Variants of a minibinder against an actinomycete HEAT repeat protein

A tryptophan set in a helix is the most distinctive residue of this site on a HEAT repeat domain-containing protein from Actinomycetes. The rest of the surface mixes leucines and alanines with polar and charged side chains. All structures and binding effects described here are model predictions, and experiments might show otherwise.

Target sequence: MRADVYIGGERSEDELRSLQDWLGQEPAVRRAAALTLREKSAQPGSMGGVLDVLQLVTGNGWSAASFVLSVAAWRQTRPRAPQVTIRRGNTEISISDGTDAELRQVLAVLESRDSEGEPDGPDAGQGPRP

Starting binder, 82 residues: SEEEAERQLEAMIAKFLKMIKKIRKVLPEDKEEFIRLYHEAAILLGEFGEYLEKGDYEKMREVLREHEKILDRKDELLRKAQ

In silico complex, binder last:
Amino acid sequence: MRADVYIGGERSEDELRSLQDWLGQEPAVRRAAALTLREKSAQPGSMGGVLDVLQLVTGNGWSAASFVLSVAAWRQTRPRAPQVTIRRGNTEISISDGTDAELRQVLAVLESRDSEGEPDGPDAGQGPRP
Amino acid sequence: SEEEAERQLEAMIAKFLKMIKKIRKVLPEDKEEFIRLYHEAAILLGEFGEYLEKGDYEKMREVLREHEKILDRKDELLRKAQ
Repeated sequence: MRADVYIGGERSEDELRSLQDWLGQEPAVRRAAALTLREKSAQPGSMGGVLDVLQLVTGNGWSAASFVLSVAAWRQTRPRAPQVTIRRGNTEISISDGTDAELRQVLAVLESRDSEGEPDGPDAGQGPRP
Repeated sequence: SEEEAERQLEAMIAKFLKMIKKIRKVLPEDKEEFIRLYHEAAILLGEFGEYLEKGDYEKMREVLREHEKILDRKDELLRKAQ
């Protein structure tokens, strides 16, 4: 699984570092994932763009739901639960209030996470376009 | 049955969401254990879904038994905080 995490607000770098440490305490993450805190570049080959993002790359065995639920749990440890946006492939999911409805939408993606999420299947409704 | 297994999956999700909302309720010293419990529950939730797709109801029952142990330990930590 490849996912990018964005945290809103001027303290995004501190919160992303905290989230990185939190996820790094998970046994599954330590076994099968790589976490990279990086600046999101606005232009290729440029170091000028400053956008805080936590990139997660994980192998099989740690599902997208486990990741999202871990982020939701981490939010509950913060004095002020920040808004978190998770991008995975063509899907973007935000956790703002941490409501059951928000988290269930994310979990529904996990439960339908059979390989049907691949965009390069038959041309079913336009697929990913440049 | 398959319909009953899907209801059990939904029940696991509901309990998991409730568990997340209780993280602030545990003692600071227990937060790391509580978080480990919830991560274990998340793994079990994923395994339950995979076994449901395979129709492996024996493995699904094993997952539910492990989930109950997690819930018992979770409740213990929450009682300490009350």

Each step mutates the current lead, which is initially the starting binder.

Step 1 changes Ile13 to Arg and Glu53 to His, and ranks worse. Ile13 lies at the edge of target Arg104 and Leu107, and Glu53 grazes target Glu111 and Asp114. The variant has no reliable pose. Repulsion from Arg104 is plausible, but the mutations cannot be separated.

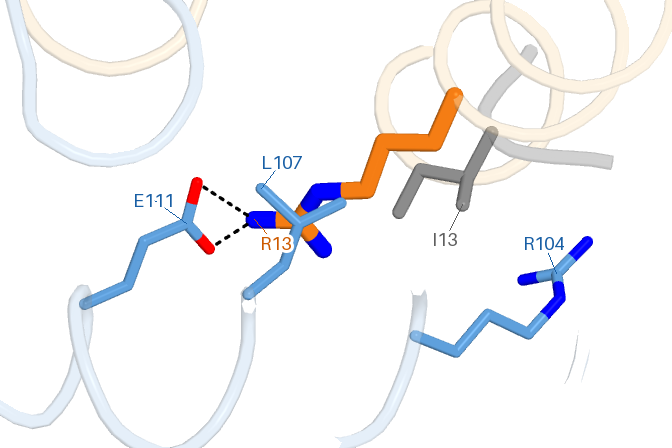
Binder Ile13 to Arg, with the old side chain in gray, the new one in orange and target Arg104, Leu107 and Glu111 in blue. These views use one predicted model apiece and draw its polar contacts as dashes; some don't hold up in repeat predictions, and the text doesn't count them.

Step 2, His39 to Tyr with Glu53 to Asn, gives a predicted loss. His39, on the binder's second helix, rests against target Glu26 and Ser70. A longer ring may fit poorly between these polar groups, although the variant cannot be placed with confidence.

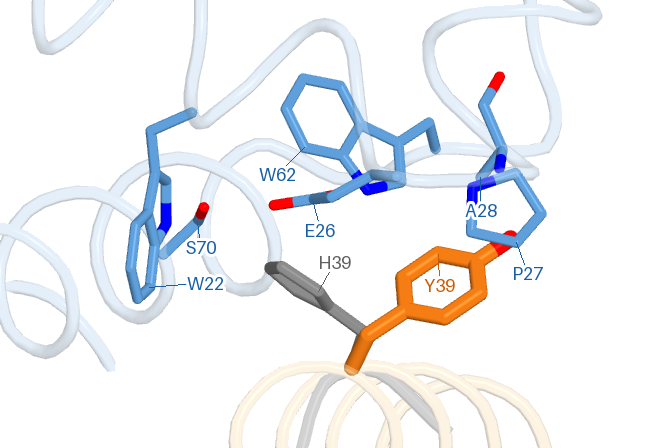
Binder His39 to Tyr, overlaid on the current lead's pose near target Trp22, Glu26 and Ser70.

In step 3, Ile23 to Gly and Tyr38 to Leu underperform in silico. Ile23 contacts target Ala73 and Gln76, while Tyr38 covers target Leu69 and Ala73 and hydrogen-bonds to the Leu69 backbone. No dependable pose emerges. Both mutations remove packing surface, and glycine may also loosen the first helix.

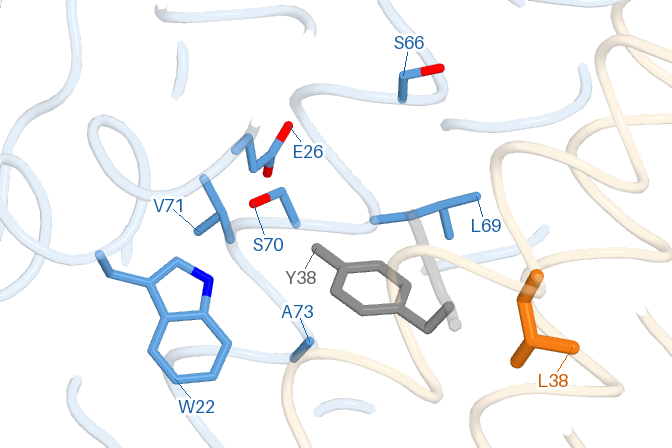
Binder Tyr38 to Leu, overlaid on the current lead's pose near target Trp22, Leu69 and Ala73.

Step 4 changes Ile43 to Ala and Leu45 to Ile, for a large predicted gain. Position 43 stays marginal, near target Ser66, but Ile45 packs against target Leu69, which Leu45 only brushes. The binder shifts, bringing its Ile13 onto target Leu107 and its Tyr38 onto target Trp22. Less bulk at 43 and different branching at 45 may together let the helices seat better. This variant becomes the current lead.

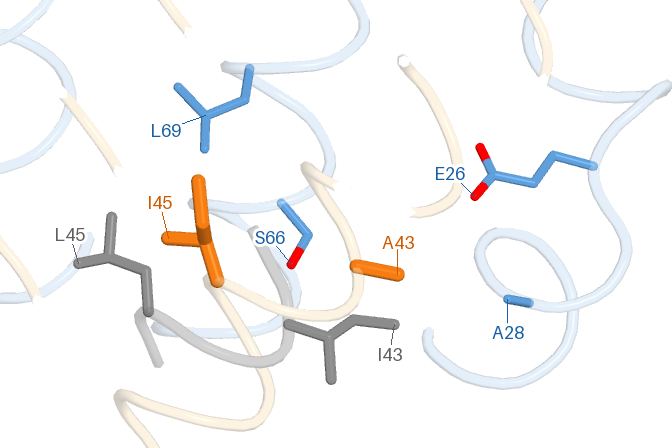
Binder Ile43 to Ala and Leu45 to Ile, with target Glu26, Ala28, Ser66 and Leu69.

Step 5, Arg24 to Leu with His39 to Arg, ranks far worse. Arg24 has no stable partner in the current lead. His39, however, lies against target Trp22 and Glu26 and hydrogen-bonds to the target's Glu26, Ser70 and Trp22 backbone. The variant's placement is uncertain, but a long, flexible arginine probably cannot reproduce this compact network.

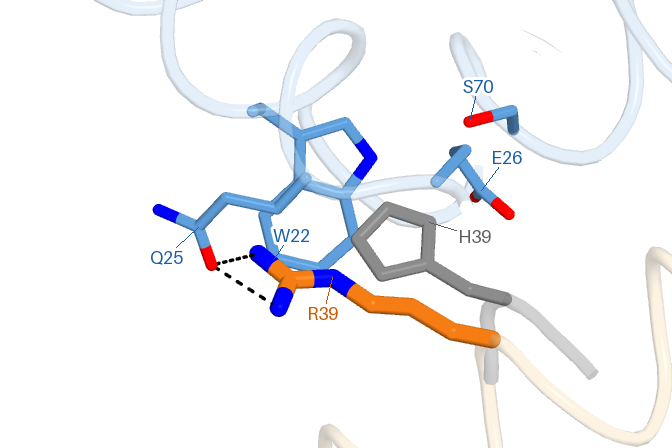
Binder His39 to Arg among target Trp22, Gln25, Glu26 and Ser70.

In step 6, Gly46 to Ala and Glu50 to Arg are predicted to impair binding severely. The Gly46 backbone hydrogen-bonds to target Ser66, and Glu50 skims the target loop at Asn60, Trp62 and Ser63. Even a methyl group might obstruct the close approach at 46, though without a credible pose the charge reversal is equally suspect.

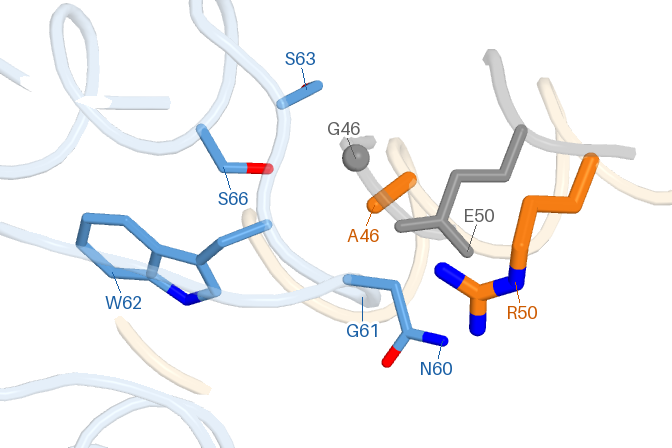
Binder Gly46 to Ala and Glu50 to Arg, near target Asn60, Trp62, Ser63 and Ser66.

Step 7, Ile13 to Glu with Tyr38 to Glu, is computed to be highly unfavorable. Ile13 covers target Leu107, and Tyr38 meets target Trp22 and Ala73. The variant finds no convincing pose, probably because burying carboxylates against these nonpolar partners is costly.

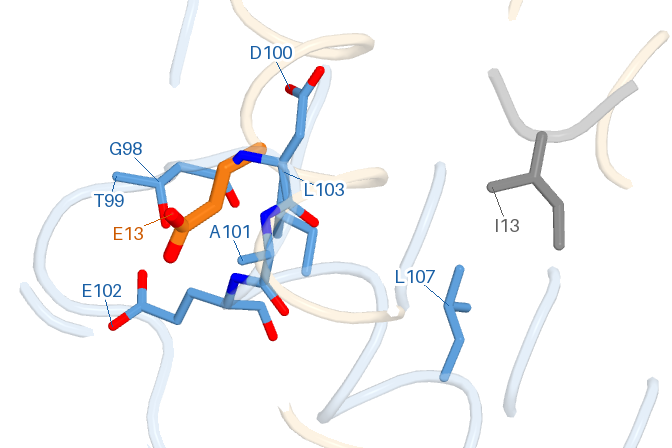
Binder Ile13 to Glu, overlaid on the current lead's pose near target Asp100, Leu103 and Leu107.

Step 8 changes Leu9 to Pro and Ile45 to Leu, with a large predicted loss. Leu9 makes no lasting target contact, whereas Ile45 sits on target Leu69. The new pose is unresolved. Proline may distort the first helix, and restoring leucine may weaken the Leu69 contact.

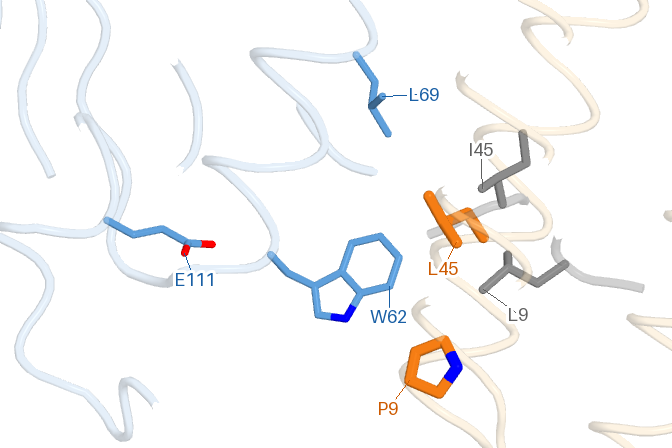
Binder Leu9 to Pro and Ile45 to Leu, with target Trp62, Leu69 and Glu111.

With Phe16 to Val and Ile35 to Val, step 9 underperforms markedly in silico. Phe16 spans target Leu69 and Ala73, but valine reaches only Leu69. Position 35 stays on target Trp22. As the binder shifts, its Leu17 and Ile20 reach Leu69 and its Arg24 hydrogen-bonds to the target Gln76 backbone, while its Ile45 leaves Leu69. The added contacts apparently do not make up for the smaller side chains.

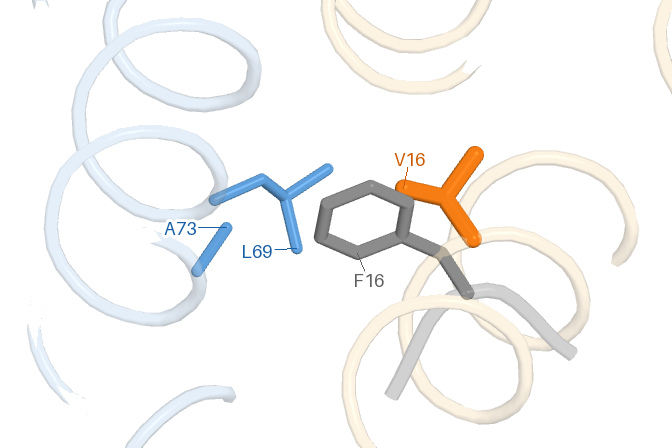
Binder Phe16 to Val beside target Leu69 and Ala73.

Step 10, Tyr38 to Ile with Glu53 to Ile, ranks far better. Ile38 only grazes target Trp22 and Ala73, against which tyrosine packs, and neither residue at 53 holds a target contact. The contacts do not explain this result. Both mutations are carried forward in the new current lead.

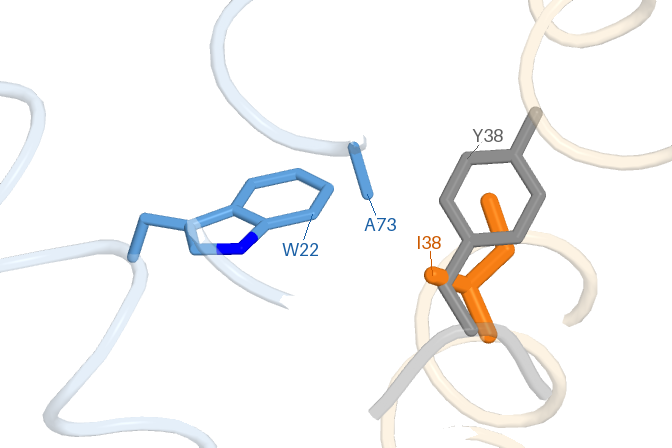
Binder Tyr38 to Ile beside target Trp22 and Ala73.

In step 11, Ile20 to Phe and Glu50 to Asp bring a large predicted loss. Ile20 fits against target Ala72, Ala73 and Gln76, and Glu50 now rests on target Ser63. The variant cannot be positioned reliably. A phenyl ring may be too bulky for this shallow patch, and aspartate may fall short of the loop.

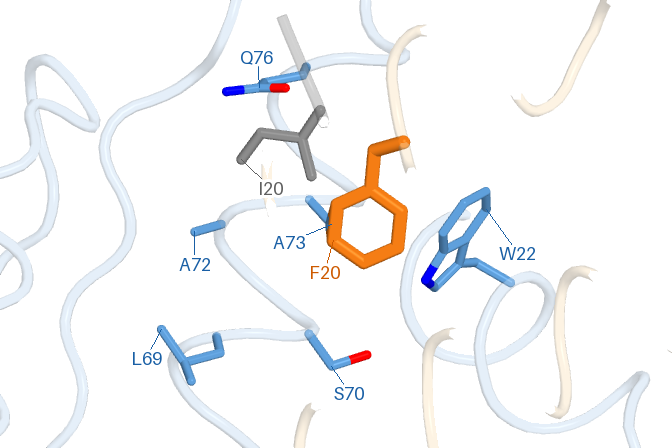
Binder Ile20 to Phe near target Leu69, Ala72, Ala73 and Gln76.

Step 12 changes Ile45 to Val and Glu50 to Gln, and ranks about the same. Val45 keeps the contact with target Leu69, and Gln50 that with target Ser63. This suggests that a smaller beta-branched residue suffices at 45 and that negative charge is dispensable at 50. The current lead is retained.

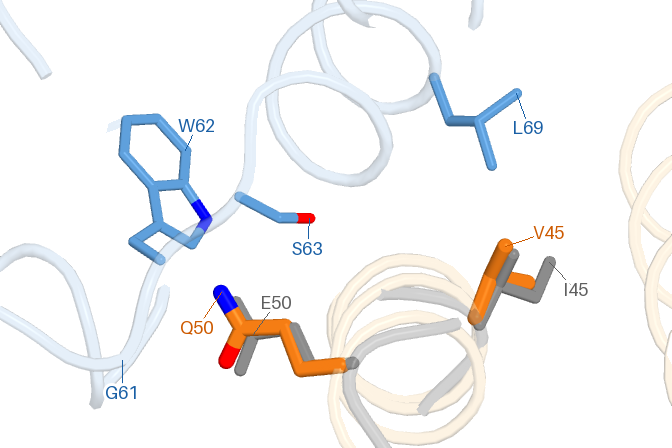
Binder Ile45 to Val and Glu50 to Gln, with target Trp62, Ser63 and Leu69.

Step 13, Leu17 to Tyr with Ile38 to Tyr, is computed to be strongly unfavorable. Leu17 leans on target Asp100, while Ile38 lightly touches target Trp22 and Ala73. No trustworthy pose results. Tyrosine may crowd position 17, but the variant also undoes part of step 10.

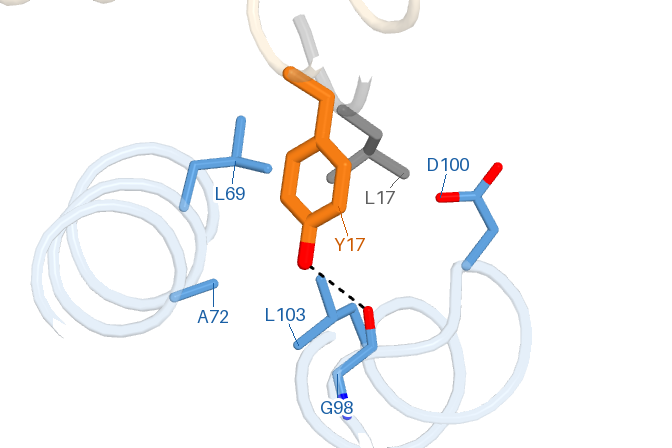
Binder Leu17 to Tyr near target Leu69, Asp100 and Leu103.

In step 14, Ala14 to Glu and Ile23 to Ser rank far worse. Glu14 forms a salt bridge with target Arg104, which alanine scarcely reaches, but binder Glu10 loses its own bridge to that arginine. Ser23 gives up the isoleucine's contact with target Thr77, and binder Ile20 leaves target Ala72, although binder Leu17 gains target Leu103. The variant seems to trade one salt bridge for another while sacrificing useful packing.

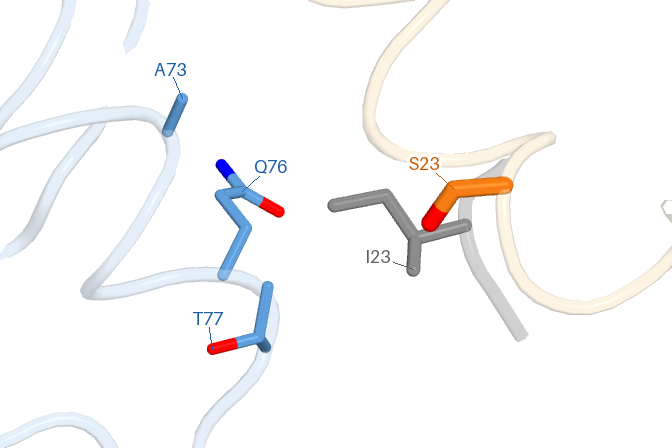
Binder Ile23 to Ser beside target Ala73, Gln76 and Thr77.

Step 15 changes Phe16 to Tyr and Lys21 to Gly, and is predicted to impair binding greatly. Tyr16 stays on target Leu69 and hydrogen-bonds to its backbone, but loses target Ala73. Gly21 abandons the salt bridge to target Asp100 and may destabilize the helix. Either mutation could be responsible.

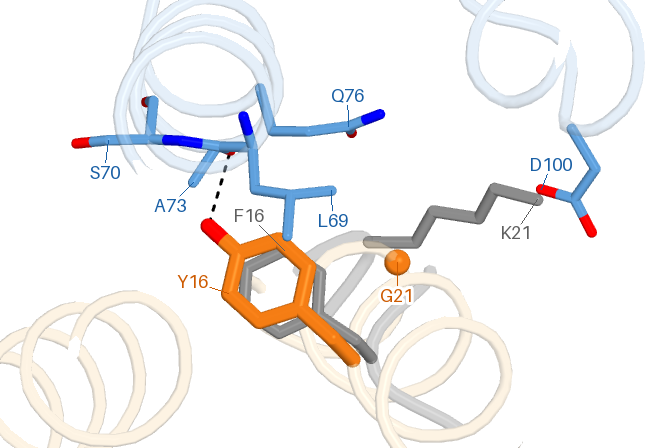
Binder Phe16 to Tyr and Lys21 to Gly, with target Leu69, Ala73 and Asp100.

Step 16, Phe16 to Met with His39 to Tyr, underperforms by a wide margin in silico. Phe16 bridges target Leu69 and Ala73, while His39 contacts target Trp22, Gln25 and Glu26 and hydrogen-bonds to the Trp22 backbone. As in step 2, the Tyr39 variant lacks a reliable pose, which suggests a poor fit there, though losing the ring at 16 may contribute.

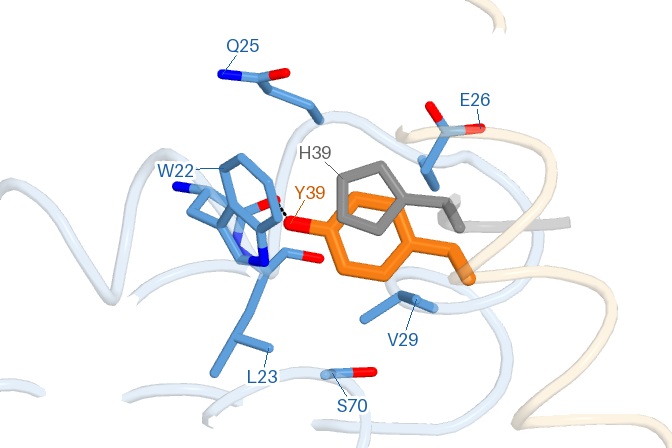
Binder His39 to Tyr among target Trp22, Gln25, Glu26 and Ser70.

The best design is that of step 10, which carries Tyr38 to Ile, Ile43 to Ala, Leu45 to Ile and Glu53 to Ile. It ranks far better than the start and has a confidently predicted interface.

Final sequence: SEEEAERQLEAMIAKFLKMIKKIRKVLPEDKEEFIRLIHEAAALIGEFGEYLIKGDYEKMREVLREHEKILDRKDELLRKAQ

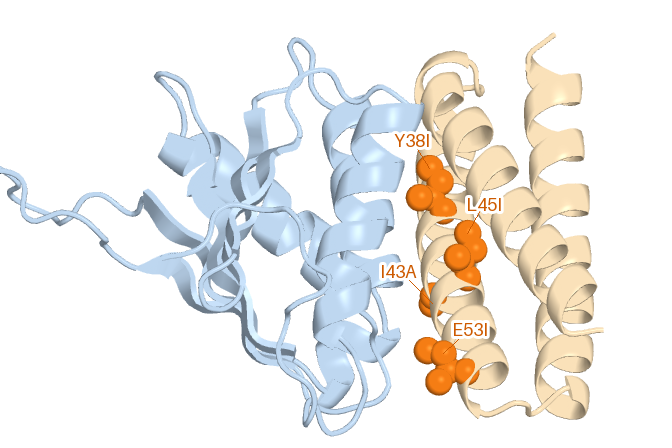
The final complex, with the target in pale blue, the binder in pale orange and side chains that differ from the start as orange spheres.

The predictions favor a nonpolar binder face along the target helix from Leu69 to Thr77, made of Phe16, Ile20, Ile23 and a beta-branched residue at 45. On either side, binder Ile13 covers target Leu107, and binder Ile35 and His39 meet target Trp22, with histidine also bonding to its backbone. Binder Glu10 and Lys21 pair with target Arg104 and Asp100, respectively, and binder Leu17 packs against that aspartate. Small residues at binder positions 42, 43 and 46 appear to suit target Ser66, and glutamate or glutamine at 50 suits target Ser63. Isoleucines at binder positions 38 and 53 are favored as a pair.

Because all mutations come in pairs, individual preferences remain inferences. Within that limit, the predictions argue against charges on the binder's nonpolar face, larger side chains at 17, 20 or 39, smaller ones at 16 or 23, and proline or glycine in its first helix.